# Design review: a nanobody against a Bacillus DUF960 protein

A loop tryptophan, beside a glutamate and near a patch of proline and leucines, marks this site on the target, a DUF960 domain-containing protein from Bacillus.

Target sequence: MANELNISGVSPILLQHIKKWRLYRETDRDAIYTIELAAVYHSRTIVVLFKDVSAVTIRDMETLSDLSDGLLHIEMQPQGMYLVEEWEEQTFRFYCRQYEVTEVE

Starting nanobody: ELQLVESGGGLVQAGGSLTVSCAASGFTIESDDMGWSRQAPGKERELVAYINFDGRTKYEDTVKGRFTISRDNAKNTLYLQMNSLKPEDTAMYYCARFVLSRDGFAYWGQGTQVTVSG

In silico complex, binder last:
Amino acid sequence: MANELNISGVSPILLQHIKKWRLYRETDRDAIYTIELAAVYHSRTIVVLFKDVSAVTIRDMETLSDLSDGLLHIEMQPQGMYLVEEWEEQTFRFYCRQYEVTEVE
Amino acid sequence: ELQLVESGGGLVQAGGSLTVSCAASGFTIESDDMGWSRQAPGKERELVAYINFDGRTKYEDTVKGRFTISRDNAKNTLYLQMNSLKPEDTAMYYCARFVLSRDGFAYWGQGTQVTVSG
Repeated sequence: MANELNISGVSPILLQHIKKWRLYRETDRDAIYTIELAAVYHSRTIVVLFKDVSAVTIRDMETLSDLSDGLLHIEMQPQGMYLVEEWEEQTFRFYCRQYEVTEVE
Repeated sequence: ELQLVESGGGLVQAGGSLTVSCAASGFTIESDDMGWSRQAPGKERELVAYINFDGRTKYEDTVKGRFTISRDNAKNTLYLQMNSLKPEDTAMYYCARFVLSRDGFAYWGQGTQVTVSG
């Protein structure tokens, strides 16, 4: 039997292009930041909210806005945080505590 | 029921070539994002090669130009052709099916051992 429930650490998806990238706080009362990533995946729009982000790096805004066929890689780390990065070039890289994925019709 | 069965591993000398295979059942690999990961003794599992449903491929830097991922839709089988093998390529190689989920879900086979000597 294949290890069908082995979800440790790897969730790569190919993003055809990025439609929206936002970094913001929900409230000015704390330093908890969210990244909203809207992108095209399998010819549909998905939105990923990355909650409680830290150590955010972006190579540069032009590279990010021009990204085509970027592999989104999300990996659980030993401390219980997720590492999130563009896999090949690290066009973006950050940690988050949680993430949520939705499809937009 | 979904199954992924890797095969084709073995012992090979440095500089040699080897192809590992992954026979899939319970789903059609043509419609999915697939890949190969590997785990060397004492190291974390790492993505090596990726192919999406549309045939676009991505490779880990240290294998670019040496490894080729492909699939045969008629046989429902995924391949990894490995050329110019090095001792650091020694690892258990796992076939993977990637699905988008809120929890980062992937299916893995049992793996096939590749050992590069010399």

All structures and binding effects here are computed, not measured. Numbering runs sequentially along each chain and follows no antibody scheme. Each step applies swaps to the incumbent, the best binder so far, and they carry forward only if the variant replaces it.

## Step 1: V99T+R102K

In the binder's CDR3, V99 grazes target S11, and the backbone of R102 hydrogen-bonds to target Y99. Were the binder to take on V99T+R102K, the predicted result would be no real change in binding, so the incumbent stays. Both contacts persist, the bond presumably because it needs no particular side chain.

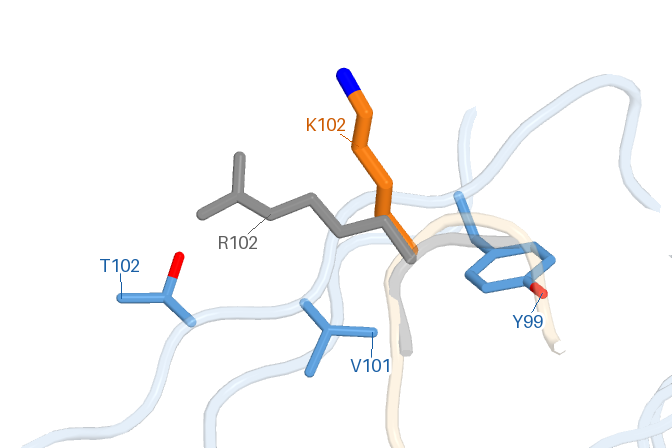
R102K near target Y99, V101 and T102, with the old side chain gray, the new one orange and target residues blue. Dashes in these pictures mark polar contacts in a single prediction; the text counts only contacts that most of the models share.

## Step 2: Y59H+G104A

Y59 in CDR2 brushes target W87 and E88, while G104 in CDR3 bonds through its backbone to target Y99. What Y59H+G104A does to modelled binding is leave it much as is, and neither swap is kept. H59 remains peripheral, and A104 adds packing against target Y99, apparently too little to matter in this pairing.

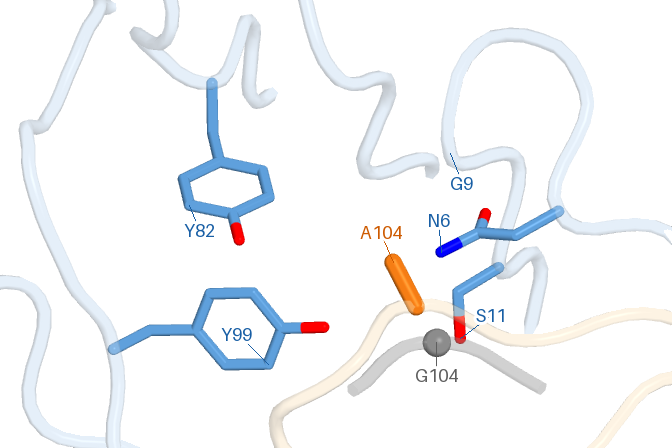
G104A with target N6, G9, S11, Y82 and Y99.

## Step 3: D33N+L100R

D33 in CDR1 hydrogen-bonds to target H42, and L100 in CDR3 nestles among target I13, Y41 and V101. Due to D33N+L100R, the predicted interaction is severely undermined, and the incumbent stands. The variant cannot be placed reliably. Pushing a charged arginine into a hydrophobic patch is a plausible cause, though losing the aspartate's charge may also contribute.

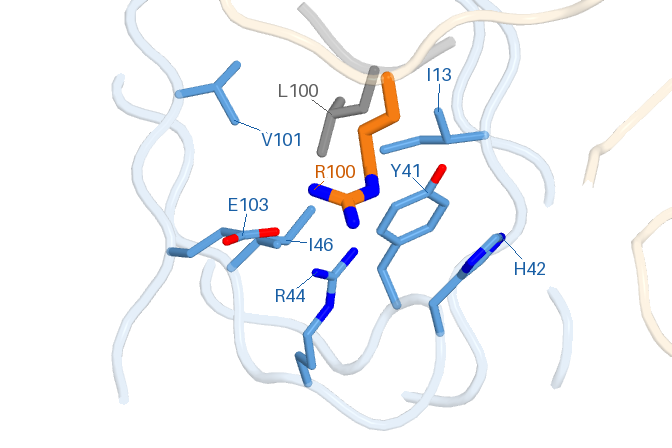
L100R laid onto the earlier design's pose, among target I13, Y41, I46 and V101.

## Step 4: L100M+Y107H

L100 occupies the patch formed by target I13, Y41 and V101, and Y107, later in CDR3, leans on target E4. The L100M+Y107H variant's computed grip is about as tight as before, so it is set aside. M100 keeps the leucine's partners and reaches target I46, while H107 adds a hydrogen bond to target E4. Flexible, nonpolar methionine seems a fair substitute for leucine.

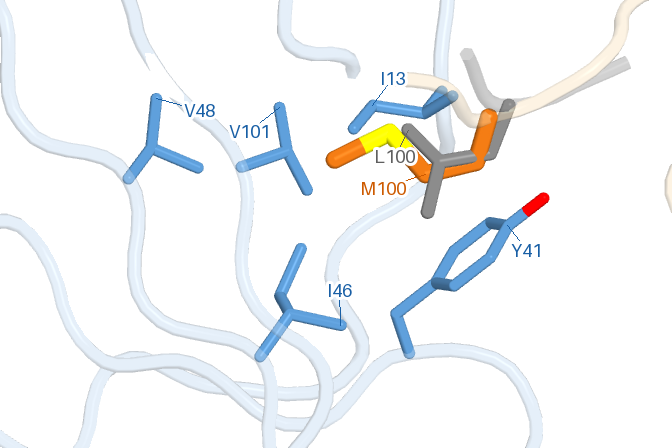
L100M with target I13, Y41, I46, V48 and V101.

## Step 5: D33H+Y59H

Binder D33 supplies a hydrogen bond to target H42, whereas Y59 only skims target W87 and E88. Carrying D33H+Y59H, the modelled complex appears far less stable than the incumbent, and the pair is dropped. No dependable pose emerges. Since Y59H is tolerated in step 2, suspicion falls on position 33, where a short, acidic side chain may suit the target histidine.

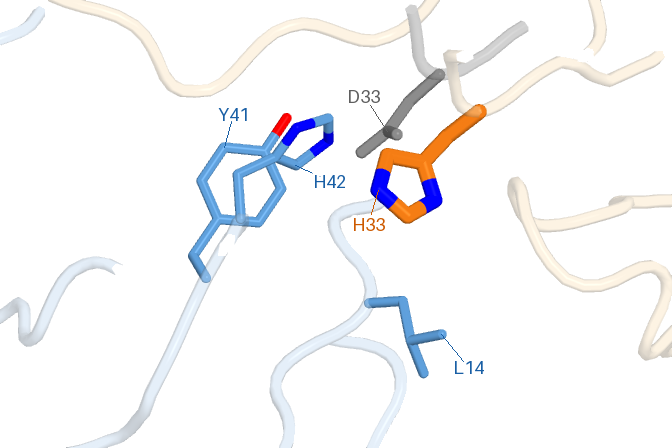
D33H beside target L14, Y41 and H42.

## Step 6: Y50M+R56H

In CDR2, Y50 covers target P12, L14 and L71 and hydrogen-bonds to the L14 backbone. Binder R56 lies against target L14 and forms a salt bridge with target D69. Were the binder to adopt Y50M+R56H, the expected result would be a loss of binding, so the incumbent holds.

M50 loses target P12 and the hydrogen bond, and H56 loses the salt bridge. Binder K58 also lets go of target W87 and the D69 backbone. The swaps seem to loosen this part of CDR2, but their shares cannot be separated here.

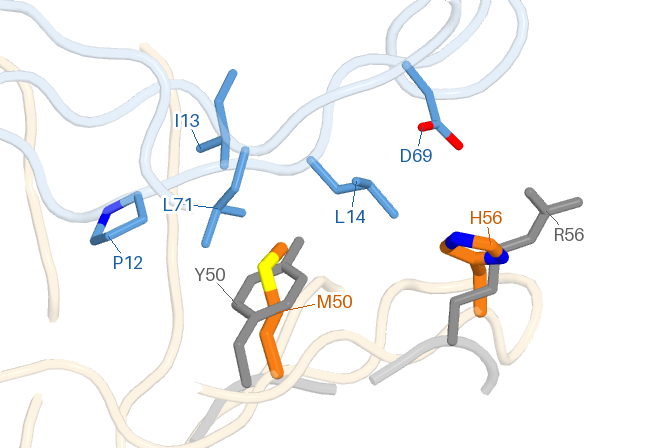
Y50M+R56H with target P12, I13, L14, D69 and L71.

## Step 7: V99K+S101D

These CDR3 positions make only glancing contact, V99 with target S11 and S101 with target Y99 and V101. What V99K+S101D does to predicted binding is leave it essentially unchanged, and the swaps go no further. K99 now hydrogen-bonds to target S11, and D101 to target Y99. Both use their backbones, which may explain why the new charges count for little.

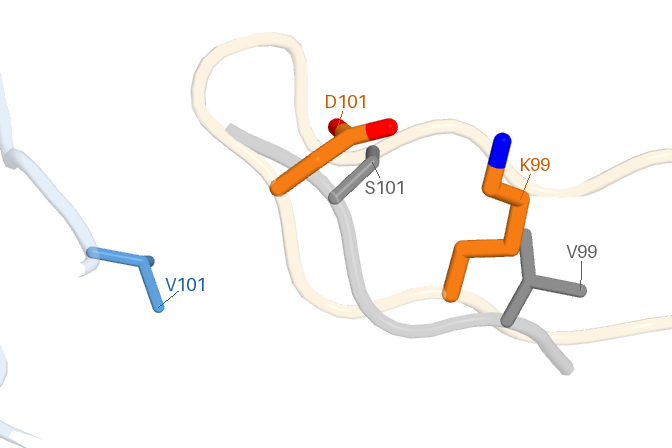
V99K+S101D near target V101.

## Step 8: R56Y+F98L

Binder R56 rests on target L14 and pairs with target D69, while F98 in CDR3 presses against target V10 and P12. Due to R56Y+F98L, the computed interaction is undermined, and the incumbent remains. There is no trustworthy pose to read contacts from. Losing a ring against the proline could be costly, as could a rigid tyrosine at position 56.

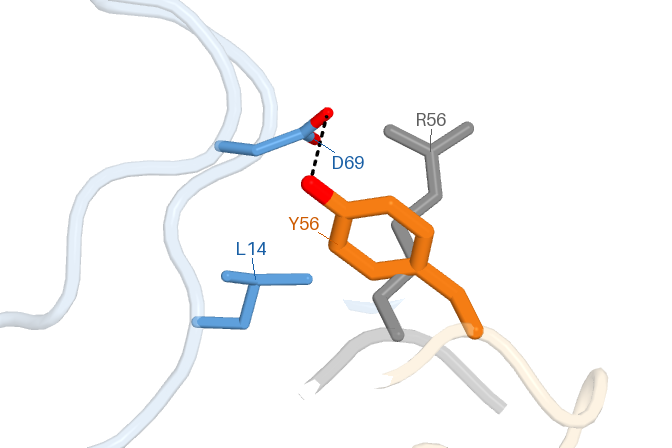
R56Y beside target L14 and D69.

## Step 9: F53I+Y107R

F53 in CDR2 sits against target H42, and binder Y107 against target E4. The F53I+Y107R variant's predicted grip is hardly tighter or looser than before, so nothing is carried forward. I53 still meets the histidine, suggesting that this contact needs no aromatic ring. R107 forms no salt bridge with target E4 and merely grazes target L5.

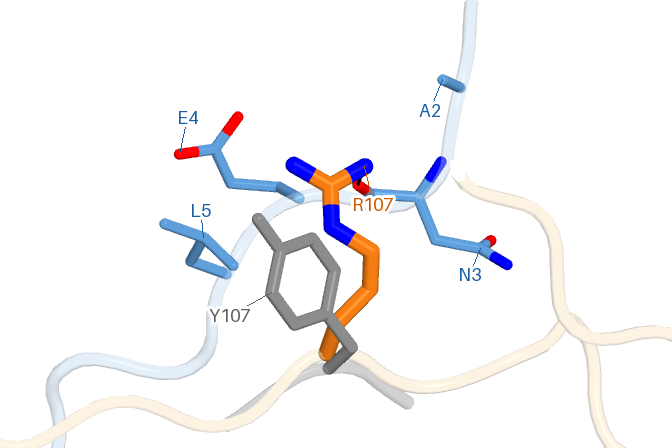
Y107R with target A2, N3, E4 and L5.

## Step 10: Y59T+Y107W

Binder Y59 lies at the fringe of target W87 and E88, and Y107 contacts target E4. Carrying Y59T+Y107W, the computed complex appears about as stable as the incumbent, which stays. T59 remains marginal, W107 just reaches target L5, and framework W108 loses its contacts with target N3 and V10. The contacts near the target's N-terminus probably contribute little.

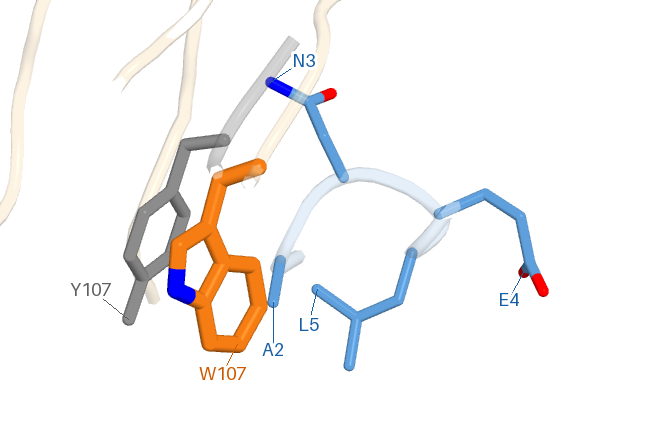
Y107W alongside target A2, N3, E4 and L5.

## Step 11: Y50S+F53N

Binder Y50 spans target P12, L14 and L71, and F53 adjoins target H42. Were the binder to take on Y50S+F53N, the result would be weaker predicted binding, and the pair is discarded.

N53 keeps the histidine contact, but S50 scarcely reaches target P12 and L71. The pose shifts, and binder R56 and K58 both lose contacts with target D69. As in step 6, the likely problem is poorer coverage of a hydrophobic surface that suits a broad ring.

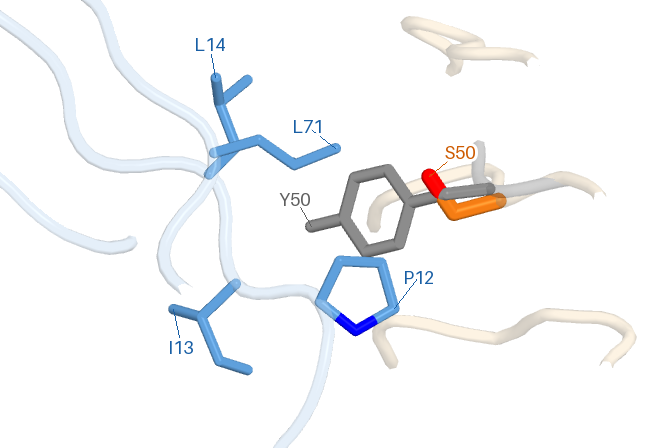
Y50S with target P12, I13, L14 and L71.

## Step 12: F53Y+F105M

Binder F53 touches target H42, while F105 in CDR3 sits loosely by target E4, I7 and S11. What F53Y+F105M is expected to do to binding is leave it about as is, so the incumbent continues. Y53 preserves the histidine contact and M105 only brushes target I7 and S11, so each seems to fill much the same role as its predecessor.

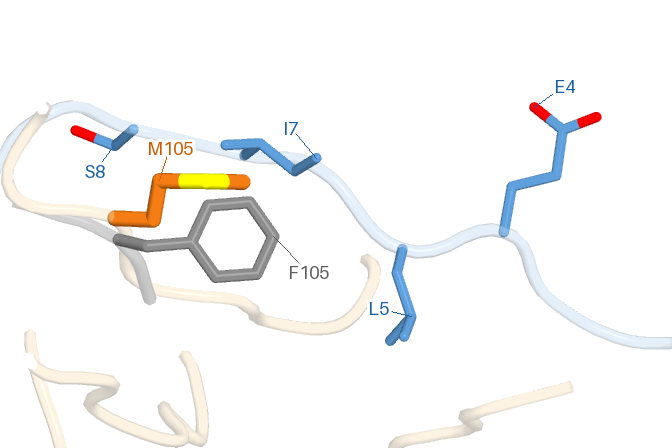
F105M near target E4, L5, I7 and S8.

## Step 13: D103S+F105L

In CDR3, D103 makes faint contact with target Y99, as F105 does with target E4, I7 and S11. With D103S+F105L, the modelled interaction is largely undisturbed, and neither swap is retained. S103 only skims target G9 and Y99, while L105 settles against target E4. These adjustments look too peripheral to move the result.

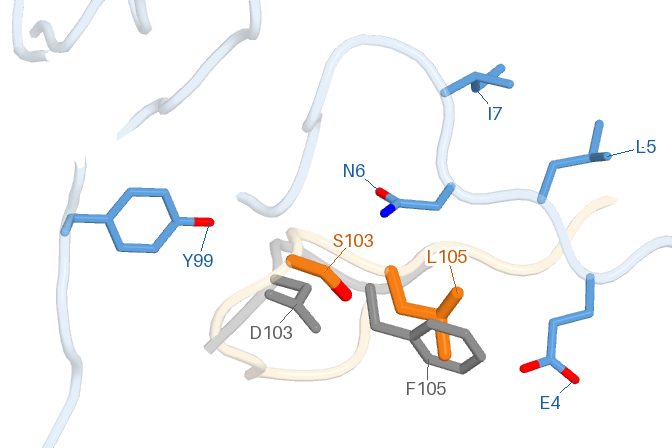
D103S+F105L with target E4, L5, N6, I7 and Y99.

## Step 14: R56H+S101Y

Binder R56 contacts target L14 and makes the salt bridge to target D69, and S101 lies just within reach of target Y99 and V101. The R56H+S101Y variant's modelled grip is about as tight as before, leaving the incumbent in place.

H56 only grazes target D69, and Y101 finds no lasting partner. The salt bridge therefore seems dispensable, which points to Y50M as the likelier source of the loss in step 6.

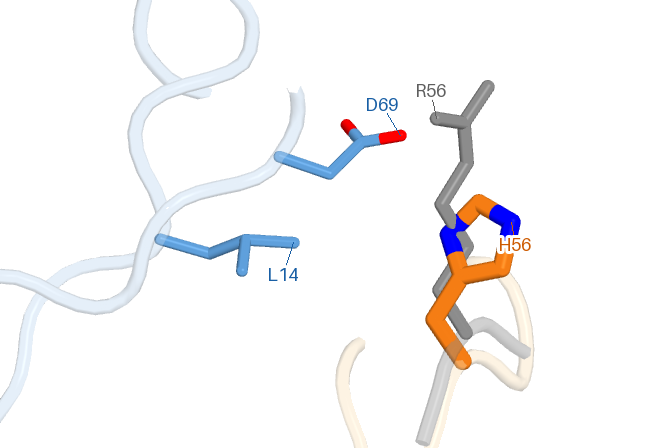
R56H next to target L14 and D69.

## Step 15: F98Y+G104A

Binder F98 rests on target V10 and P12, and the G104 backbone bonds to target Y99. Carrying F98Y+G104A, the predicted complex appears more stable than the incumbent, and this variant takes its place.

Y98 stays on target P12 but leaves V10, while A104 keeps the bond to target Y99 and adds packing there. Binder Y50 loses its hydrogen bond to target L14, suggesting that its ring matters more than its hydroxyl. Alanine may stiffen CDR3, but G104A brings no gain in step 2's pairing, so F98Y or the combination may be responsible. The contacts do not settle it.

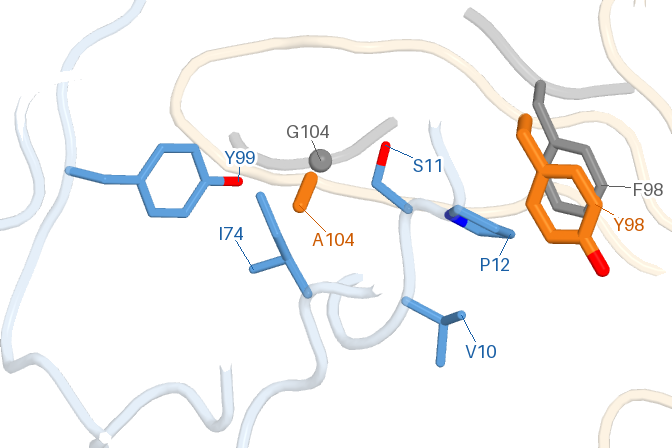
F98Y+G104A among target V10, S11, P12, I74 and Y99.

## Step 16: Y98V+L100W

In the new incumbent, Y98 lies on target P12, and L100 fits among target I13, Y41 and V101. Were the binder to accept Y98V+L100W, the computed result would be a large loss of binding, so both positions stay as they are. The variant's placement is uncertain. Valine may be too short to cover the proline, tryptophan too bulky for the leucine's niche, or both.

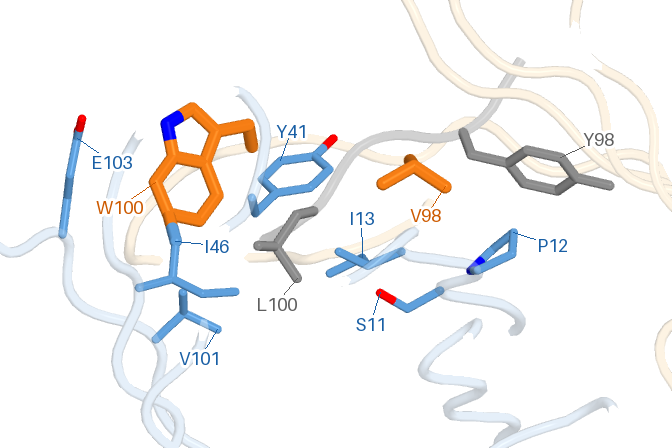
Y98V+L100W with target P12, I13, Y41, I46 and V101.

## Step 17: Y50M+F53H

Binder Y50 still covers target P12, L14 and L71, and F53 meets target H42. What Y50M+F53H does to predicted binding is weaken it, and the incumbent is retained.

H53 adds a hydrogen bond to target H42, but M50 holds only target L71. Binder K58 loses its bond to the target's D69 backbone, as in every variant lacking Y50. The tyrosine probably both covers the patch and helps position its CDR2 neighbours.

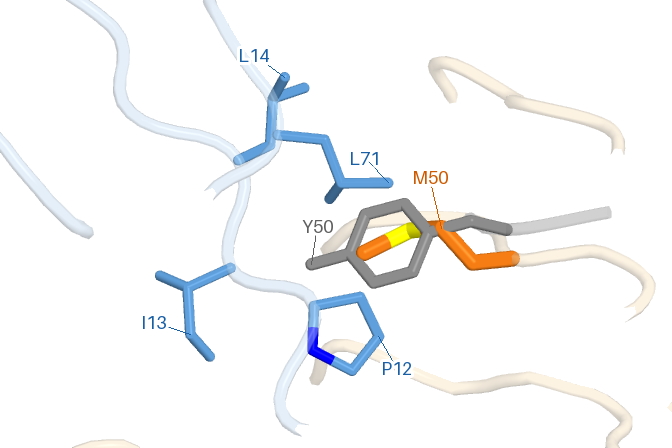
Y50M beside target P12, I13, L14 and L71.

## Step 18: F53Y+D103T

Binder F53 leans on target H42, and D103 only brushes target Y99. Due to F53Y+D103T, the modelled interaction is reinforced, and the variant becomes the incumbent.

Y53 keeps the histidine contact, and T103 now packs against target Y99. Binder R102 gains packing with target E100 and a backbone-to-backbone hydrogen bond with target V101, while A104 moves its packing from target Y99 to I13. Threonine's methyl group, which the serine of step 13 lacks, may help seat CDR3 along this strand. F53Y gives no gain in step 12, but the background and accompanying swap differ, so neither swap earns sole credit.

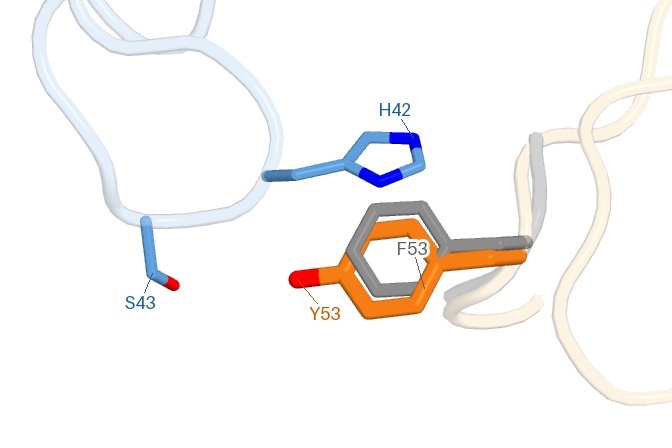
F53Y with target H42 and S43.

## The resulting design

The best design overall carries F53Y+F98Y+D103T+G104A. Its predicted binding is far better than the starting nanobody's, although the interface is modelled with only moderate confidence.

Final sequence: ELQLVESGGGLVQAGGSLTVSCAASGFTIESDDMGWSRQAPGKERELVAYINYDGRTKYEDTVKGRFTISRDNAKNTLYLQMNSLKPEDTAMYYCARYVLSRTAFAYWGQGTQVTVSG

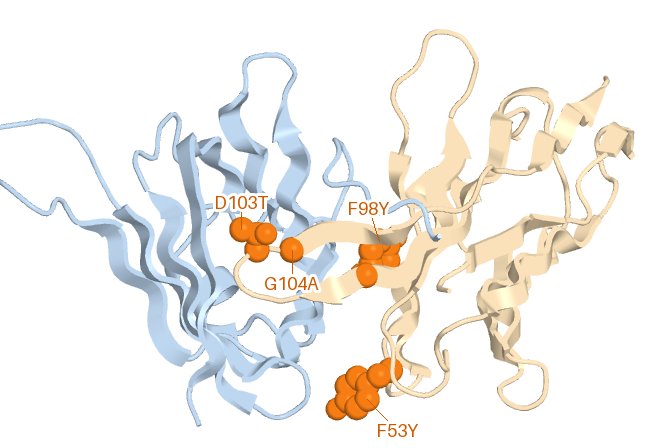
The whole final complex, with the target pale blue, the binder pale orange and side chains that differ from the start as orange spheres.

## What this target wants

The predictions favor well-fitted cover for two hydrophobic patches. Target P12, L14 and L71 suit a tyrosine at binder position 50, with another aromatic ring, tyrosine in the best design, meeting the proline from position 98. Target I13, Y41 and V101 suit a medium-sized nonpolar side chain at position 100, either leucine or methionine.

Around these patches, the favored binder offers D33 and Y53 to target H42, and sets the compact T103 and A104 beside target Y99. Binder L47, K58 and E60 surround target W87, while K58 and K64 form salt bridges with target E88. Those binder residues are never swapped, so their importance is inferred from the modelled structure alone.

Binder positions 53, 59, 99, 101, 102, 105 and 107 each accept a substitution with little predicted effect, as does position 56 with histidine. Because all swaps come in pairs, the cautions rest on recurring patterns. The predictions argue against replacing D33, removing the ring at position 50 or 98, and putting a charged or very bulky side chain at position 100.